Q: The target is a lipocalin family protein from Chryseobacterium.

Target sequence: MIVGKWQPVSSTAEGVEANGKRTVNHSTLSRNDVMQFNADGSIIDSGQIYFSYSIDPDDKTLSLFGNTNDERKFEIVQLDKTTMKIVSRDNDQYHGEPFRITWTIVFKRK

Starting minibinder: MKFTIEELKEAAKDEELLKQLGLSKDTFDEVAKGPEEEDAPQYAVFFKDGSRKFKPLPRSIIEEFIEENR

This is the structural model for those sequences.
Amino acid sequence: MIVGKWQPVSSTAEGVEANGKRTVNHSTLSRNDVMQFNADGSIIDSGQIYFSYSIDPDDKTLSLFGNTNDERKFEIVQLDKTTMKIVSRDNDQYHGEPFRITWTIVFKRK
Amino acid sequence: MKFTIEELKEAAKDEELLKQLGLSKDTFDEVAKGPEEEDAPQYAVFFKDGSRKFKPLPRSIIEEFIEENR
Repeated sequence: MIVGKWQPVSSTAEGVEANGKRTVNHSTLSRNDVMQFNADGSIIDSGQIYFSYSIDPDDKTLSLFGNTNDERKFEIVQLDKTTMKIVSRDNDQYHGEPFRITWTIVFKRK
Repeated sequence: MKFTIEELKEAAKDEELLKQLGLSKDTFDEVAKGPEEEDAPQYAVFFKDGSRKFKPLPRSIIEEFIEENR
């Protein structure tokens, strides 16, 4: 169950170019960062970026909604009593060739 | 105020904007999407020497430049 308080413990961006070259960045995280998922679908986020969420019945897709009504979708790759791991994927181009972006966030239950 | 990644790629051809972003026309090649954090979006910055970096760019400077040139 996703309901409860979660602390992000890693946030990793990876870009992969058409020739297989990888660029990786690990974000700096604050120990005070907390995201609380409430049973009513609301979020209390220490960063005040997201205010509500939805989750597929199969616990495979997490959608976060912010002030701009933008939906941010993540694949849920792990969700158990202590750990949530979510992944966002996107695509762009570099000089006309594919460039794929993956953003992975790991949370621990507080 | 918002802009597309295509608008940013076009705007990044301007040498004065690059300087305001902390980049140099002599080393900068291209910009692409990065992780999409609403308060501090990072972009993939490609350099002519083959290096790449995820780098936060000041959105307000980019937005102002793009608006002035629309």

A: All structures and binding outcomes here are computed, not measured.

Q: What do the binder mutations F46I and F54Q do in the first step?

A: Predicted binding is greatly reduced. In the parent sequence, these strand phenylalanines cover the target's E17, Y94 and F99 (F46) and A13, E14, T23 and N25 (F54). The variant cannot be placed reliably, perhaps because those surfaces need broad rings.

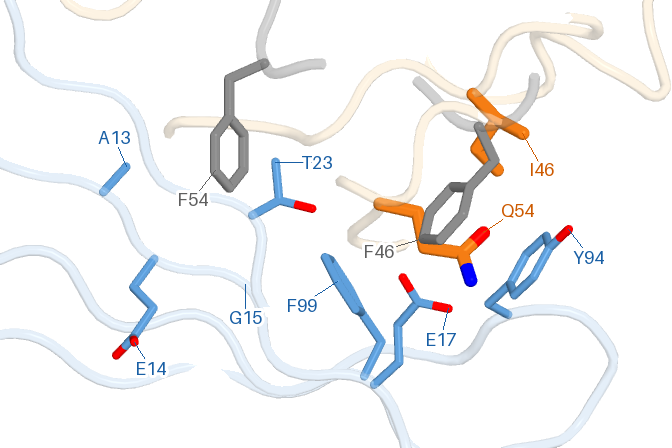
F46I and F54Q on the parent's pose, with old side chains gray, new ones orange and target residues, including T23 and F99, blue. Dashes in these pictures mark polar contacts in a single prediction; a bond that most other predictions lack is treated as absent in the text.

Q: How about E38K, R52S and F54P?

A: The design ranks far lower, with no dependable pose. The binder's E38, which touches target I49, reverses charge, and serine cannot replace R52's salt bridge to target E17. Proline also removes the F54 ring and may distort its strand.

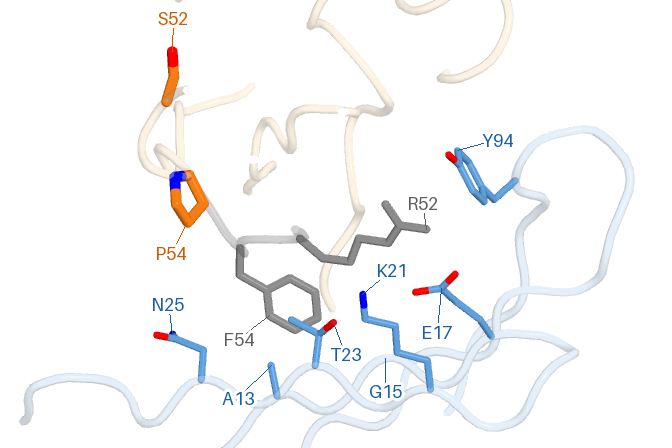
R52S and F54P on the parent's pose, near target E17, T23 and Y94.

Q: What if E36D and E37D shorten two acidic loop residues?

A: Computed binding goes up, and this becomes the parent sequence. E36 sits near the target's like-charged D90, whereas D36 makes a salt bridge and a backbone hydrogen bond with target R72. D37 keeps the contact with target W103 and adds a hydrogen bond to Y50. The shorter side chains seem to seat the loop better, since the binder's E38 now also engages target Y50, G66 to T68, and R72.

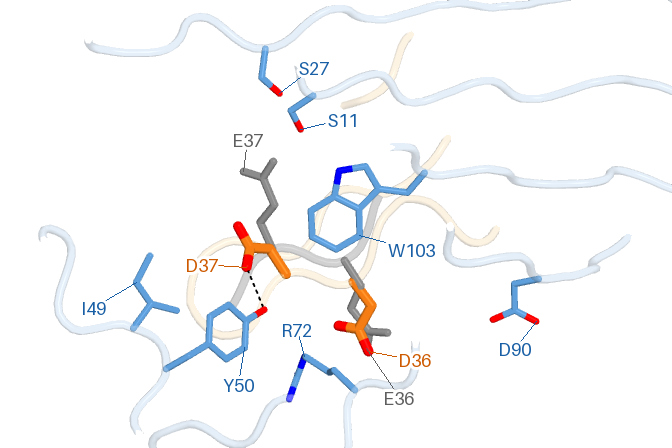
E36D and E37D beside target Y50, R72, D90 and W103.

Q: From that parent, what comes of D29P, A32S and K33Q?

A: By the model, binding is much less likely. On the parent's first strand, D29 hydrogen-bonds to target Y94 and H95, A32 rests against D92 and F99, and K33 pairs with D90. No reliable pose remains, possibly because proline disturbs the strand or glutamine lacks the positive charge.

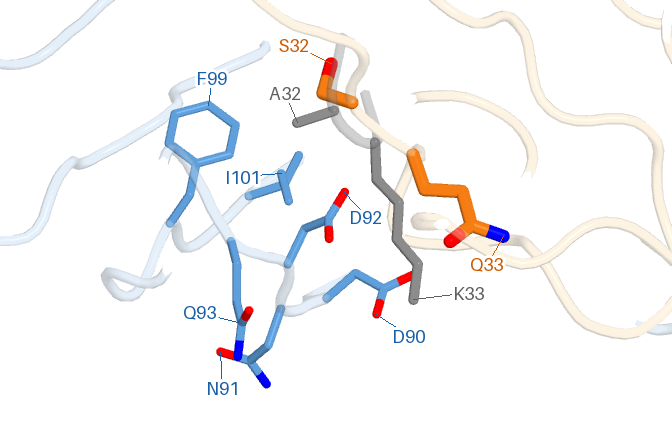
A32S and K33Q on the parent's pose, near target D90, D92 and F99.

Q: And D29S with D36E?

A: This pair underperforms badly in silico, and its placement is uncertain. Serine may not reproduce D29's hydrogen bonds to target Y94 and H95, while the longer glutamate may fit target R72 less well than D36 does.

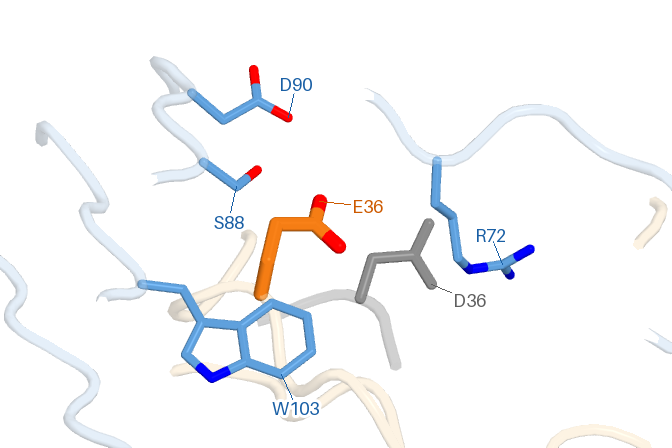
D36E on the parent's pose, near target R72 and D90.

Q: How does the step with I5N, D36Y and E38W go?

A: Computed binding drops sharply, and the pose shifts. In the first helix, N5 hydrogen-bonds to target D92, which I5 leans on. Y36 lies against target R72 and W103, and W38 moves to a patch including M35 and F107. Both salt bridges to R72 disappear, and the bulky rings may displace the loop.

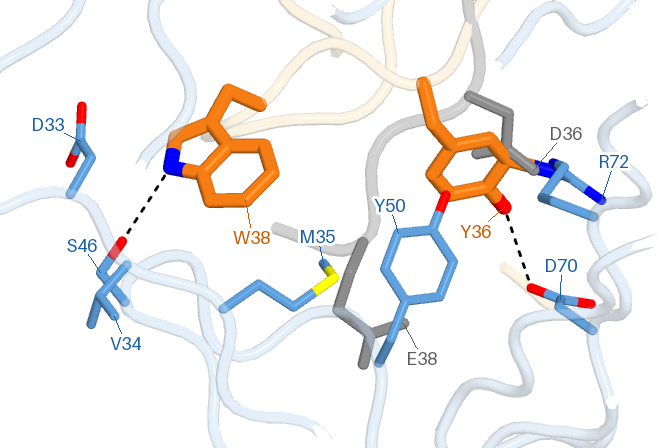
D36Y and E38W near target M35, Y50 and R72, with the parent overlaid on the new pose.

Q: What about K33R and F54P?

A: The variant ranks far lower and has no trustworthy pose. Arginine keeps the charge but may not match K33's fit against target D90, D92 and I101. Proline gives up F54's packing around target A13 and T23, so either mutation could be responsible.

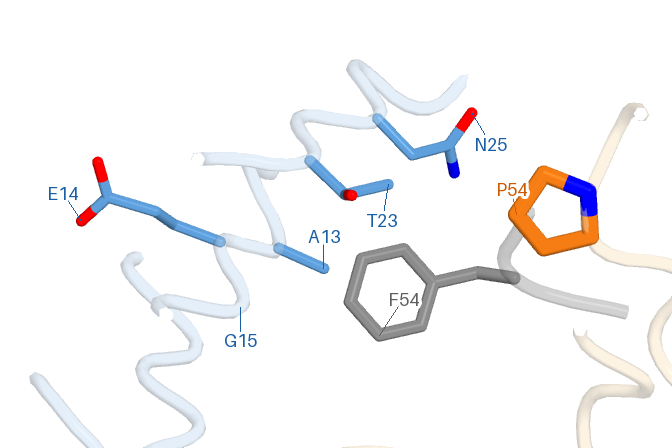
F54P on the parent's pose, facing target A13, T23 and N25.

Q: What happens with S24T, D37E and E38N?

A: Predicted binding falls steeply. Loop position 24 has no lasting target contact before or after. E37 and N38 lose the parent's hold on target Y50, R72 and W103, and the binder's D39 leaves I49, suggesting that the acidic loop disengages.

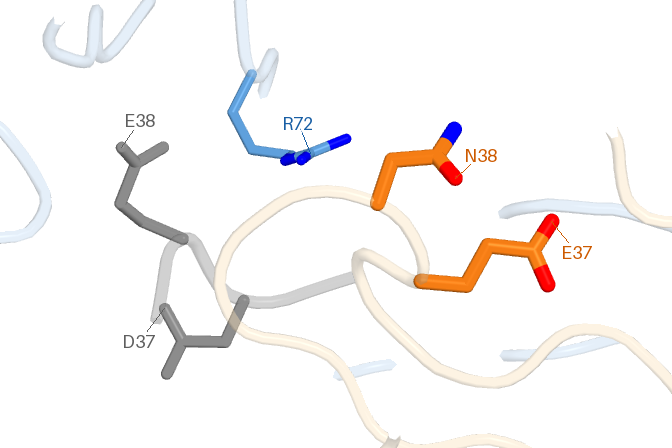
D37E and E38N with target R72, the parent overlaid on the new pose.

Q: How do D29K and D36G fare?

A: They leave the design far less likely to bind, by the model, with no settled pose. Lysine reverses the charge beside target Y94 and H95, and glycine removes the carboxylate that pairs with target R72. Both losses could matter.

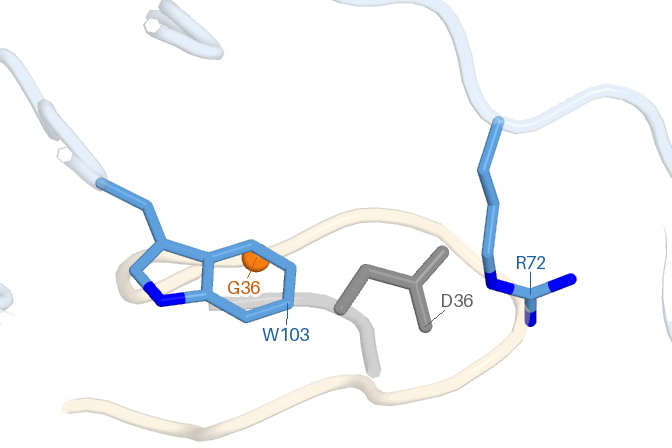
D36G on the parent's pose, near target R72 and W103.

Q: And D29N, K33V and R52Q together?

A: Computed binding goes far down, and no convincing complex emerges. The parent's K33 and R52 form salt bridges with target D90 and E17, which neutral replacements cannot do. Asparagine may also alter D29's hydrogen bonds.

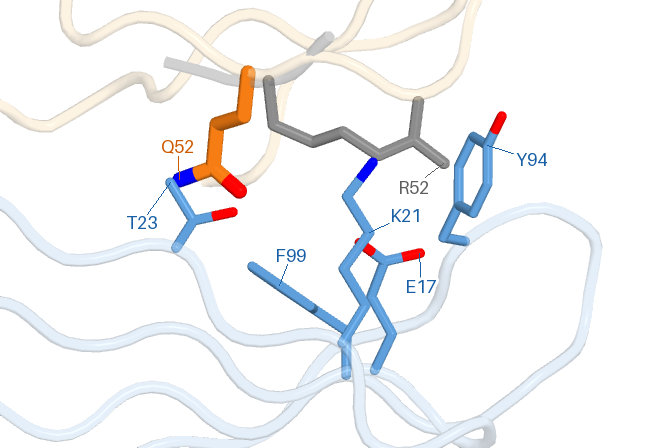
R52Q on the parent's pose, near target E17, K21 and T23.

Q: What do E30D, A32V and D36P give?

A: A large reduction in predicted binding. D30 still touches target Y94 but loses E30's hydrogen bond to the H95 backbone. V32 adds contact with target Y94, P36 trades the bonds to R72 for packing against W103, and the binder's K33 slips off I101. The added packing apparently cannot offset these losses.

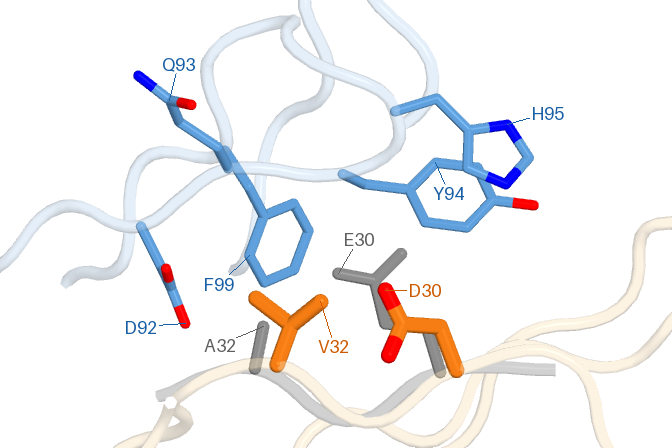
E30D and A32V beside target D92, Y94, H95 and F99.

Q: How about D37E with E38P?

A: Predicted binding is essentially unchanged, and the parent sequence stays. E37 exchanges the hydrogen bond to target Y50 for bonds to S27 and W103. Of E38's network, P38 keeps only the contact with target I49. That network is thus replaceable, perhaps because proline stiffens the loop while E37 anchors it.

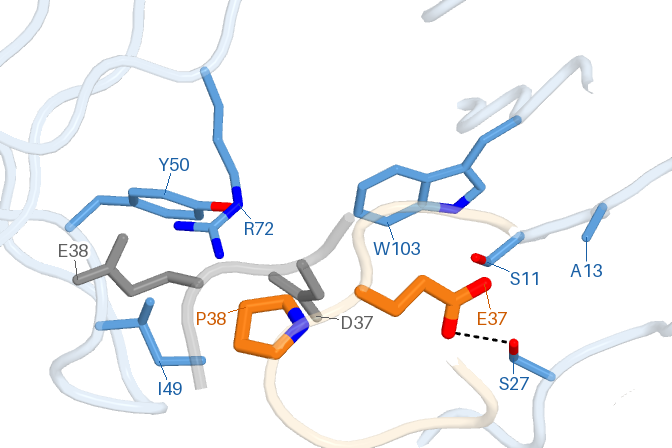
D37E and E38P among target S27, I49, Y50 and W103.

Q: And D37E with E38G?

A: This design ranks lower than the parent. E37 again reaches target S27 and lies against W103, but G38 only grazes I49. Only position 38 differs from the previous variant, so proline outperforms glycine here in silico, plausibly through rigidity and better packing.

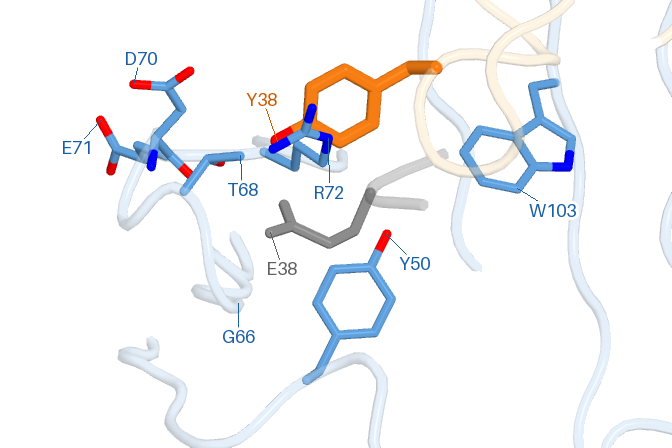
E38Y, one of the mutations in a separate variant, on the parent's pose near target Y50, T68 and R72.

Q: Where does that leave A32K, E38Y and F54H, the step made between those two pairs?

A: Far below the same parent in predicted binding, without a credible pose. Lysine may crowd A32's space against target D92 and F99, tyrosine cannot make E38's salt bridge to target R72, and histidine is more polar than the F54 it replaces. Neither this variant nor D37E with E38G is carried forward.

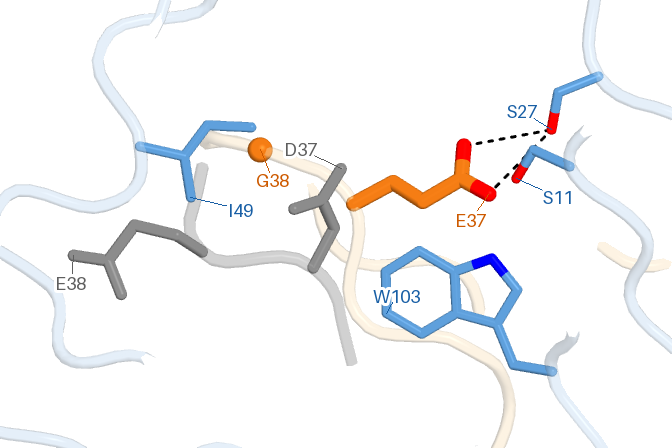
D37E and E38G near target S27, I49 and W103, with the parent overlaid on the new pose.

Q: What follows from K9F, G34N and E38Q?

A: The variant underperforms severely in silico and cannot be positioned with confidence. It removes the charges that pair the helix residue K9 with target D92 and E38 with target R72. Asparagine also adds bulk where G34 just brushes target I101.

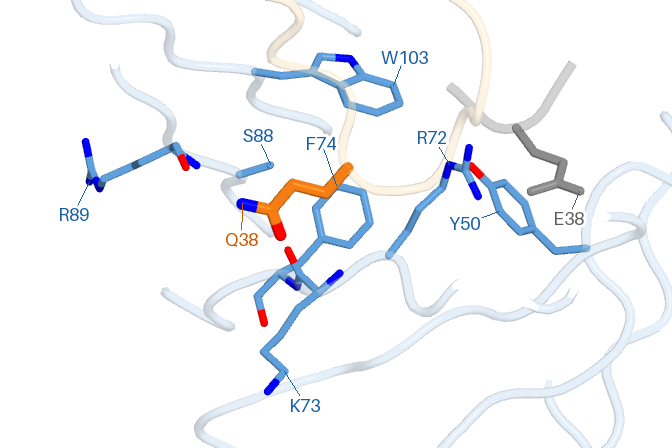
E38Q on the parent's pose, near target Y50, R72 and W103.

Q: What about E30L, Q42N and F46E?

A: Modelled binding is much reduced, with no clear pose. Leucine cannot make E30's hydrogen bond to target H95, while the strand residue Q42 has only a glancing contact with N25 to lose. Glutamate replaces the F46 ring with an acid near target E17, which may repel it.

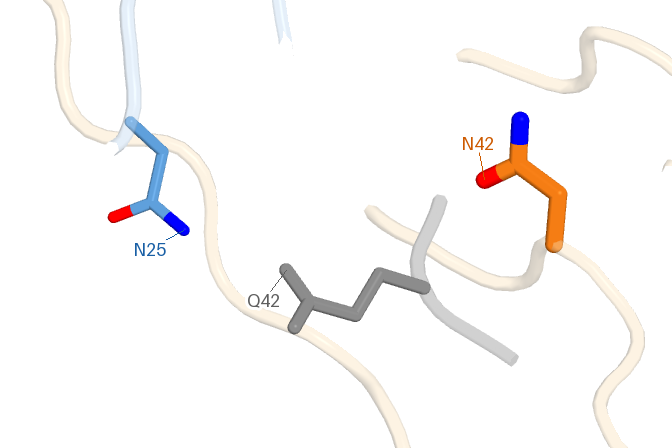
Q42N on the parent's pose, beside target N25.

Q: How do A12L, E30Y and K53Q fare?

A: Predicted binding is improved, and all three are kept. Y30 gives up E30's bond to the target's H95 backbone but hydrogen-bonds to Q93 and lies across Q93, Y94 and H95. Helix position 12 still has no stable target contact, strand position 53 still only skims target T23, and the binder's F54 gains contact with G15. The contacts point toward the tyrosine, though no variant isolates it.

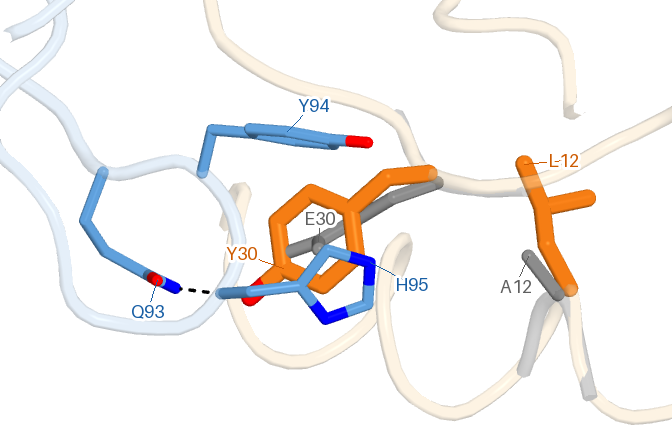
E30Y and A12L, with target Q93, Y94 and H95.

Q: Which design is best overall?

A: The one combining A12L, E30Y, E36D, E37D and K53Q. It ranks far above the start, and its interface is predicted with confidence.

Final sequence: MKFTIEELKEALKDEELLKQLGLSKDTFDYVAKGPDDEDAPQYAVFFKDGSRQFKPLPRSIIEEFIEENR

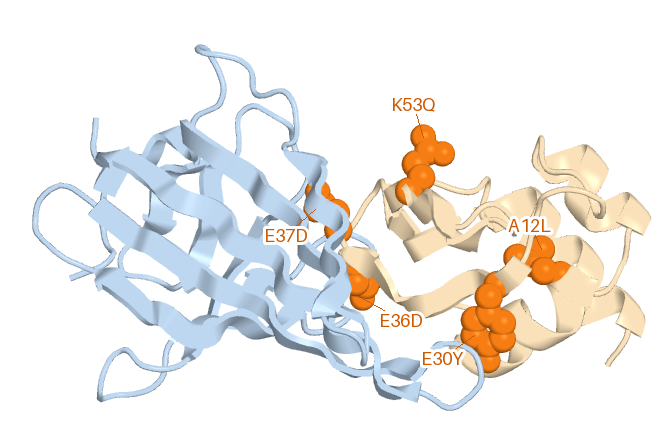
The final complex, with the target pale blue, the binder pale orange and the mutated side chains as orange spheres.

Q: What does this target want from a binder?

A: The predictions favor a binder loop with short acids at 36 and 37, facing target R72, Y50 and W103. Position 38 suits glutamate, though proline is tolerated alongside E37. Along the target's D90 to H95 stretch, they favor the binder's hydrogen-bonding D29, aromatic Y30, small A32, and positive K9 and K33. They also favor keeping the binder's F46 ring against target Y94 and F99, its F54 ring against A13 and T23, and R52 paired with E17.

They disfavor combinations that strip those rings or salt bridges, put proline at strand positions 29 or 54, or load the acidic loop with aromatics. Because the mutations come in groups, most of these single-position preferences remain inferences.